Interviewer: What is the target, and where does the binder sit on it?

Designer: It is a Sel1 repeat-containing protein from Butyrivibrio, possibly a single domain of it. The modelled site is mostly helical, with a short loop. Every structure and outcome here is a computed prediction, not a measurement.

Interviewer: The binder is a 126-residue nanobody, and both chains are numbered sequentially, not by an antibody scheme.

The target sequence is: MDIQKKQKLLDLIDKAGKGSIEAAEEIAMAYFTGSLEGKKNLVKAKKWASYAAKHGSENAADILKKLS

The starting binder is: QVQLVESGGGLVQPGGSLRLSCAASGFTFLGAIVSAMGWFRQAPGQGLEAVAAIKIILGTTYYADSVKGRFTISRDNSKNTLYLQMNSLRAEDTAVYYCAALKRIYGPGSYRVVYWGQGTLVTVSS

Folding the sequences together gives this model.
Amino acid sequence: MDIQKKQKLLDLIDKAGKGSIEAAEEIAMAYFTGSLEGKKNLVKAKKWASYAAKHGSENAADILKKLS
Amino acid sequence: QVQLVESGGGLVQPGGSLRLSCAASGFTFLGAIVSAMGWFRQAPGQGLEAVAAIKIILGTTYYADSVKGRFTISRDNSKNTLYLQMNSLRAEDTAVYYCAALKRIYGPGSYRVVYWGQGTLVTVSS
């Protein structure tokens, strides 16, 4: 993962830690599609999607359905 | 910068068919920004009407009653392209058709258009 992608991930984690459900959803989608690491990381996708879905993210709920 | 570019509009006789395409750039359908893509239309002297929508991840579809059974929405996430197959066209389908990207906001089940296309004119001559 290159330096720009690492910086974006750290920014998203900071926003999610401050309560942004959109940031948590963005992280879950990135692991689900493989856009951060060049390959999918379904363990991390499920963890972040579970958090975002609990707080109302429809995309995260759809990710969980795909992974079930 | 985001663009939605529609194509495939034109003049067609009643009963005919058209296929609209919408190419997206500046974001990907499987990015985190949008949860659905849709088609809206505006006939002369009318307000905007939601025609069809598709949820990006699951592919669940919605259709307005006026087009159900005649129009089919689809997408290709790998090509970042949305489609509307319009069959059995009628004069009342004459409108400018807009591609739209939708995001969930403001509580459960609420959506907002976050990006609009330029529109493509469909004319069904009677």

Each trial modifies the parent sequence, meaning the best design so far. Is the I57N variant, in CDR2, a stronger or weaker binder than the start?

Designer: Weaker, by prediction. A hydrophobic side chain becomes a polar amide, but neither design can be placed reliably on the target, so no contact explains the result.

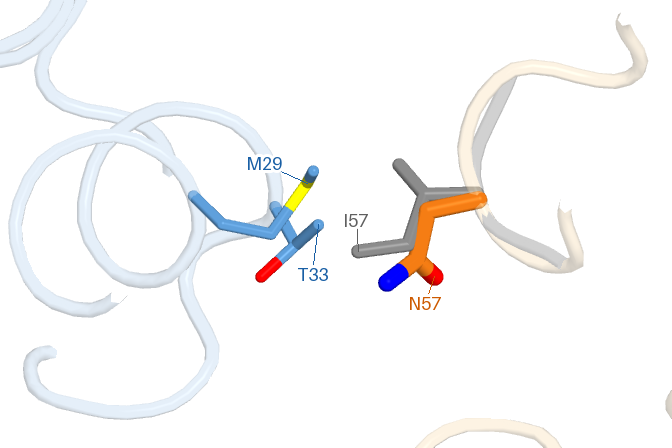
I57N near target M29 and T33, with the old binder laid onto the new pose, the old side chain gray, the new one orange and target residues blue. In every panel, a dashed line is a polar contact in that particular model; the text follows the consensus of the predictions, so the two can differ.

Interviewer: Does G31A, in CDR1, favour or disfavour binding?

Designer: It is predicted to do neither. With the added methyl group the binding pose stays uncertain, and the start remains the parent sequence.

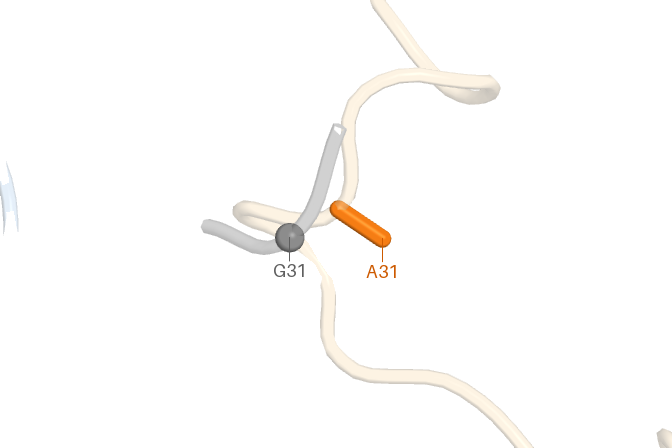
G31A, with no target residue close enough to draw.

Interviewer: Would you say G31S outperforms the parent sequence?

Designer: Yes, it is expected to bind better. The binder now takes a defined pose, with S31 grazing target M29. Since alanine makes no difference, the hydroxyl may be what matters, though so faint a contact does not show how. G31S is carried forward.

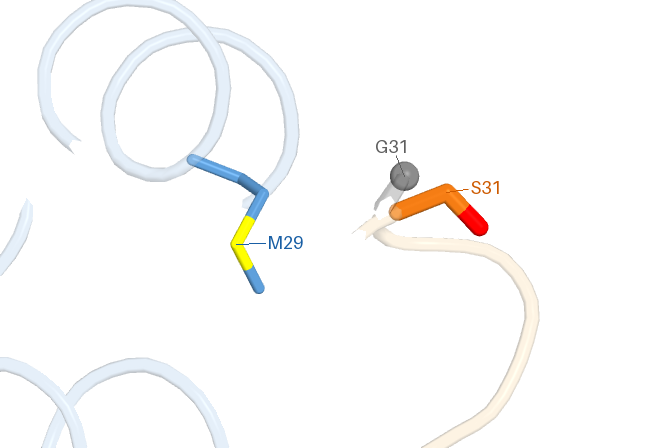
G31S beside target M29.

Interviewer: Does K103L, in CDR3, weaken or strengthen binding?

Designer: It weakens predicted binding. K103 has no consistent partner in this parent sequence, yet with leucine the pose becomes uncertain. The site has several acidic residues, so a positive charge plausibly suits it better than a hydrocarbon. Lysine stays.

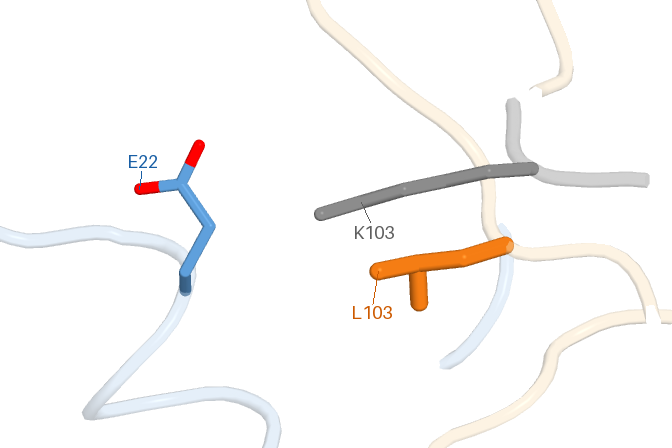
K103L beside target E22.

Interviewer: What does I56P, in CDR2, do to the association with the target?

Designer: It strengthens the modelled association greatly. Neither residue holds a contact with the target, and the changes appear elsewhere. Binder Y106 gains packing against target E25 and a hydrogen bond to the backbone of target E58, while binder L30 loses its packing on target T33. Proline restricts the backbone, so it may hold CDR2 in a shape that seats the whole binder better. I56P joins G31S in the parent sequence.

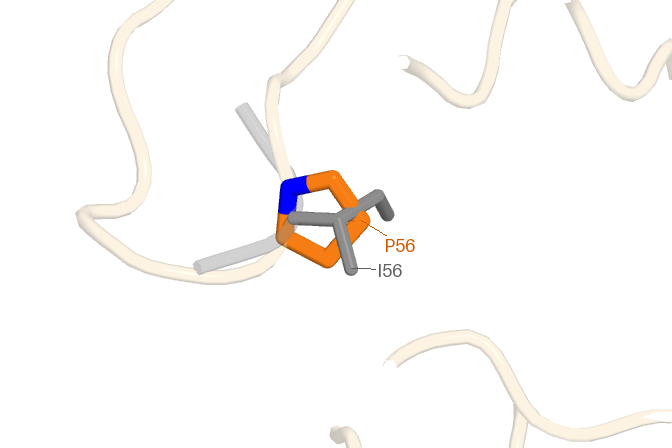
I56P, with no target residue near enough to show.

Interviewer: Is the I105V variant, in CDR3, stronger or weaker?

Designer: Neither, it is predicted to be about on par. I105 only brushes target E22, and the shorter valine has no lasting contact, so there seems little to lose. The substitution is not kept.

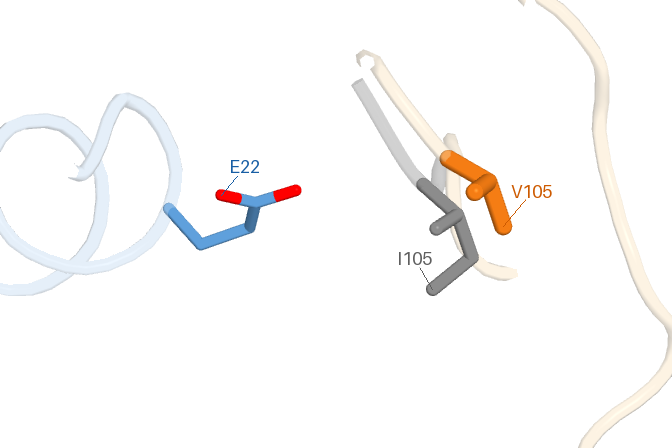
I105V beside target E22.

Interviewer: Tell me whether I57L favours or disfavours binding.

Designer: It strongly disfavours binding in the prediction. I57 lies against target M29, F32, N59, D62, I63 and K66, a hydrophobic patch with polar neighbours. Leucine keeps four of these but loses M29 and N59. Binder S35 gains a hydrogen bond to target N59, but the backbone of binder V34 loses its own, and binder L58 comes off target K66. Leucine is the same size as isoleucine and branches one carbon farther out, which suggests the patch selects for shape.

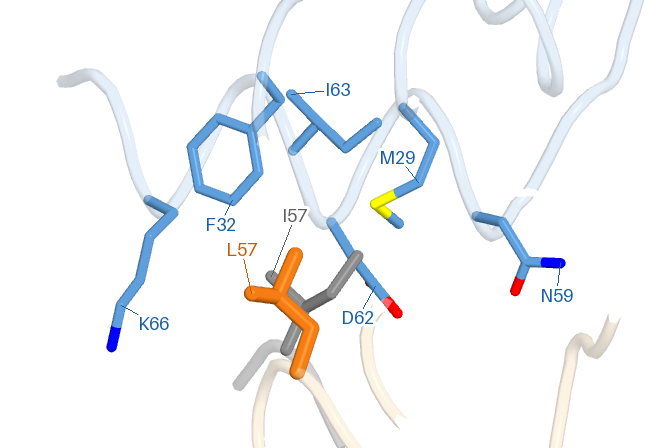
I57L among target M29, F32, N59, D62, I63 and K66.

Interviewer: Is it fair to say Y106W, in CDR3, outperforms the parent sequence?

Designer: No, it is predicted to underperform. Y106 rests against target I21, E22, E25, G56 and S57. It also hydrogen bonds to target E25, to the backbone of E58 and, through its own backbone, to E22. Tryptophan retains only the packing on I21. Its larger ring probably fits poorly, and it lacks the tyrosine hydroxyl.

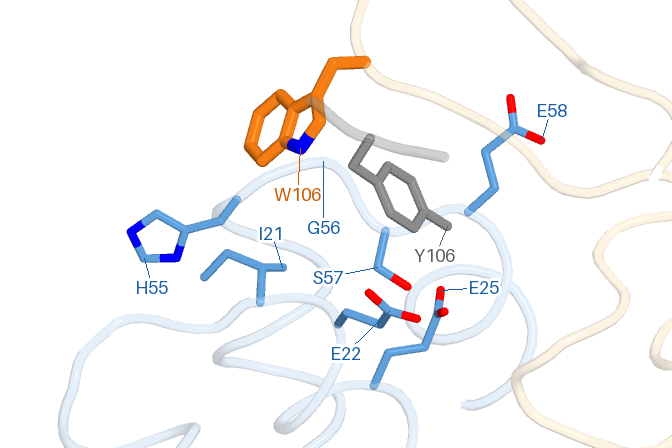
Y106W among target I21, E22, E25, H55, G56, S57 and E58.

Interviewer: Does I57F weaken or strengthen binding?

Designer: It weakens predicted binding sharply. Isoleucine nestles against target M29, F32 and I63, whereas the phenylalanine variant has no dependable pose. The rigid ring may be too bulky. As with leucine, being hydrophobic is apparently not enough.

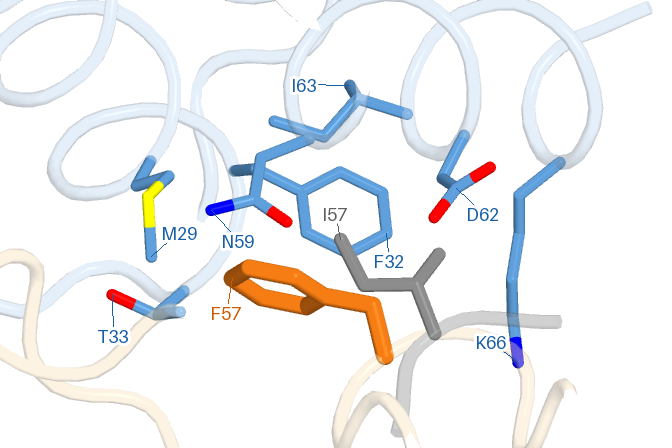
I57F with target M29, F32, T33, N59, D62, I63 and K66.

Interviewer: Next door in CDR2, does L58G weaken or strengthen the association?

Designer: It weakens the computed association by a large margin. L58 leans on target D62, K65 and K66, charged residues whose carbon stems still offer a packing surface. With glycine, the binder can no longer be placed with confidence. Losing that packing and loosening the loop could both contribute.

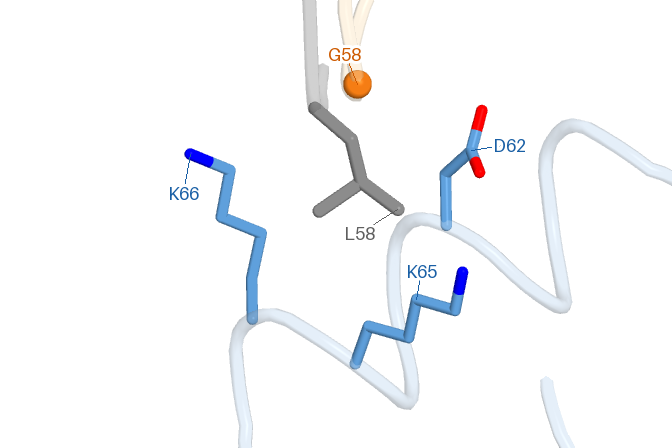
L58G beside target D62, K65 and K66.

Interviewer: Is the L30V variant, in CDR1, a stronger or weaker binder?

Designer: About level with the parent sequence, by prediction. L30 skims target M29 and T33, while valine packs against target F32. Meanwhile, target N59 loses its hydrogen bond with the backbone of binder V34 and its packing with binder I57. The gain and losses may cancel, and leucine stays.

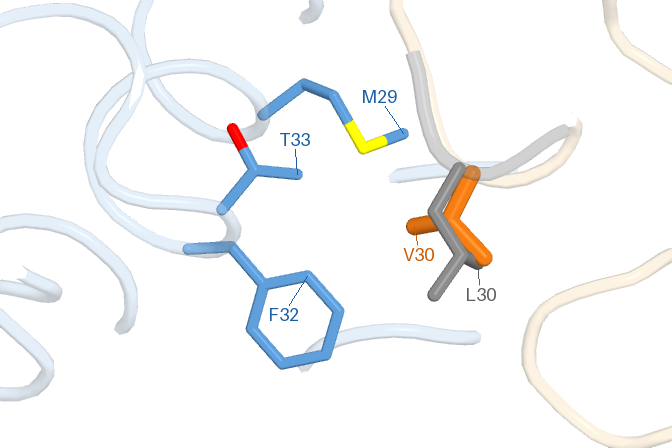
L30V near target M29, F32 and T33.

Interviewer: Does S31Y favour or disfavour binding?

Designer: It disfavours modelled binding. Serine lightly touches target M29 and N59, and tyrosine only M29. Binder A32 gains packing on target M29 and A30, and binder S35 a hydrogen bond to target E25. However, binder V34 loses its backbone hydrogen bond to target N59, and binder K103 loses the salt bridge it makes with target E25 in the current parent sequence. The large ring seems to shift the loops at the cost of more useful contacts.

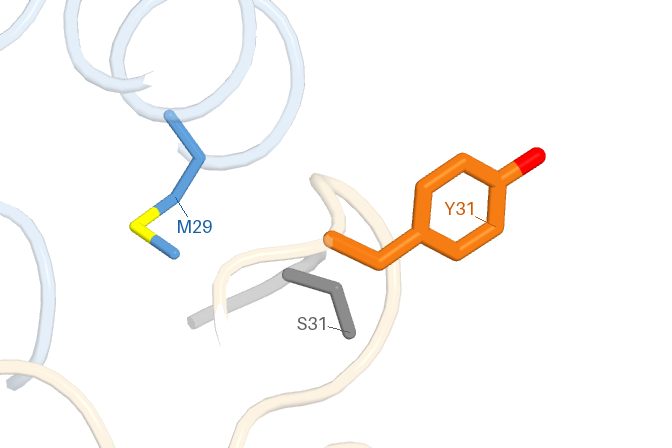
S31Y beside target M29.

Interviewer: Does the S35N variant, also in CDR1, outperform the parent sequence?

Designer: No, its predicted performance is on par. Serine hardly reaches target N59, and the longer asparagine hydrogen bonds to it. Binder Y111 also gains packing on target E58, but binder Y106 loses its packing on target I21 and E25 and its hydrogen bond to E25. It looks like an even trade, and serine stays.

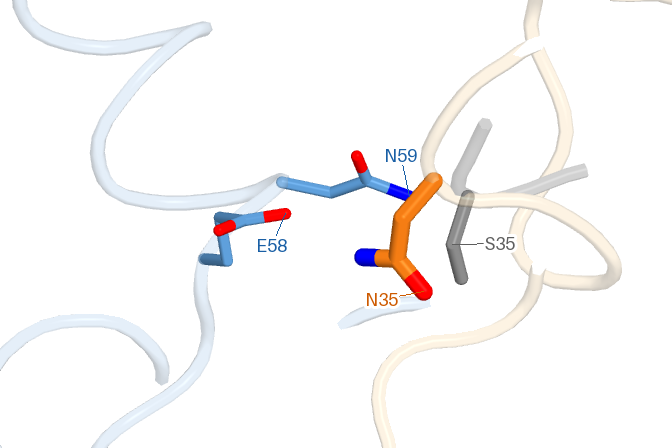
S35N near target E58 and N59.

Interviewer: Does S31D weaken or strengthen binding?

Designer: Neither, computed binding holds steady. Aspartate gives up serine's light contacts with target M29 and N59 at no apparent cost. Given the alanine and tyrosine results, a small polar residue may suit this position, perhaps through loop shape. Serine is retained.

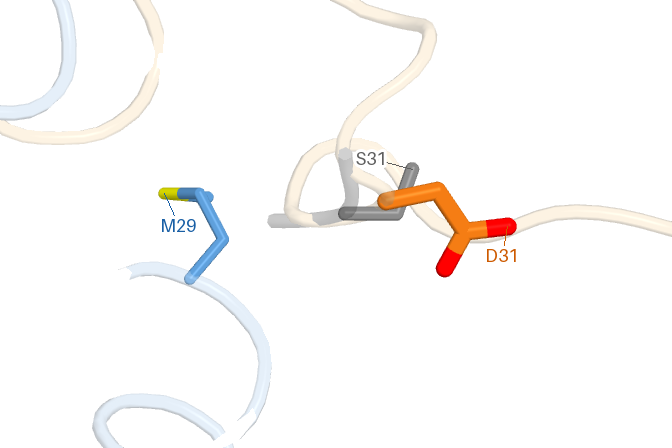
S31D beside target M29.

Interviewer: Does R104H, in CDR3, tighten or loosen the association?

Designer: It does neither in the prediction. Arginine packs against target E58 and forms a salt bridge with it, while histidine keeps just the packing. Binder Y106 also loses its packing on target E25 and its hydrogen bond to the backbone of target E58. The contacts do not explain why these losses are tolerated. R104 stays.

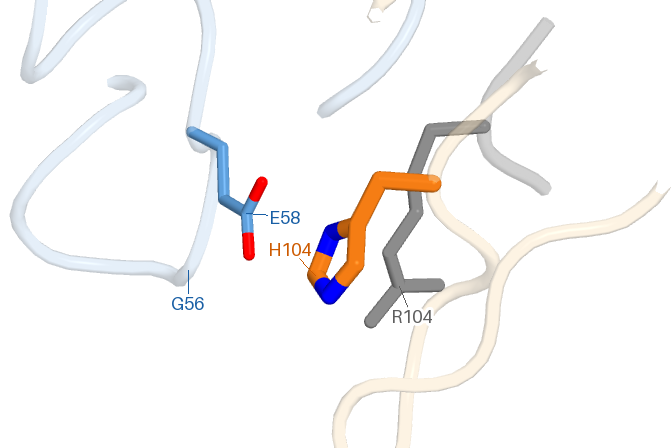
R104H near target G56 and E58.

Interviewer: Is the I105G variant stronger or weaker than the parent sequence?

Designer: Stronger, by prediction. Position 105 merely exchanges a glancing contact with target E22 for one with target G56, but CDR1 engages more closely. Binder L30 packs against target T33, binder A32 against target E25, and the backbone of binder S31 hydrogen bonds to target N59. Binder Y106 gives up its bond to the backbone of target E58. Since valine makes no difference, removing the branched side chain altogether, or freeing the backbone, may let the loops settle. I105G is carried forward.

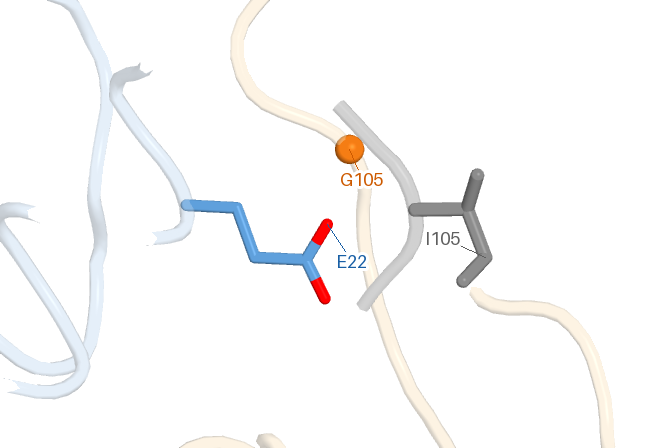
I105G beside target E22.

Interviewer: Which design ranks highest overall?

Designer: The one carrying G31S, I56P and I105G. It is predicted to bind far better than the start, with a confidently modelled interface.

Its sequence is: QVQLVESGGGLVQPGGSLRLSCAASGFTFLSAIVSAMGWFRQAPGQGLEAVAAIKPILGTTYYADSVKGRFTISRDNSKNTLYLQMNSLRAEDTAVYYCAALKRGYGPGSYRVVYWGQGTLVTVSS

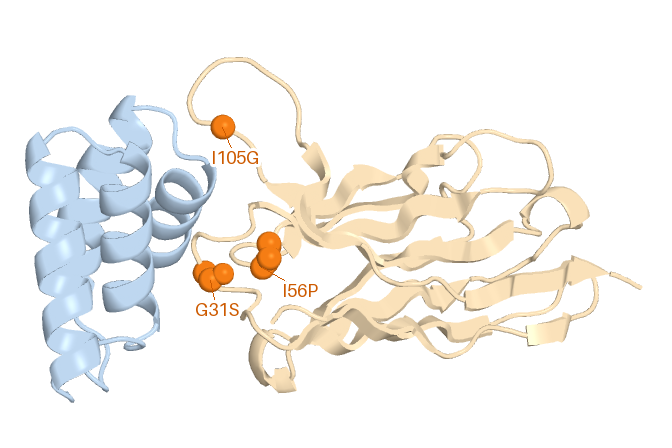
The whole final complex, with the target pale blue, the binder pale orange and the side chains that differ from the start as orange spheres.

Interviewer: So what does this target want from a binder?

Designer: The predictions favour an interface carried by binder I57, L58 and Y106. That means isoleucine on the patch of target M29, F32 and I63, leucine along target D62, K65 and K66, and tyrosine against target I21, E22 and the G56 and S57 loop, hydrogen bonding to E25.

Around these, binder K55, K103 and R104 pair with target D62, E25 and E58 respectively, and binder Y111 hydrogen bonds to target E58. Lysine is preferred to leucine at 103, histidine is tolerated at 104, and positions 55 and 111 are untested. CDR1 adds packing through L30 and A32, and backbone hydrogen bonds from S31 and V34 to target N59.

The predictions also favour binder residues that appear to shape the loops: a small polar one at 31, proline at 56 and glycine at 105. They argue against asparagine, leucine or phenylalanine at 57, glycine at 58, tryptophan at 106 and tyrosine at 31.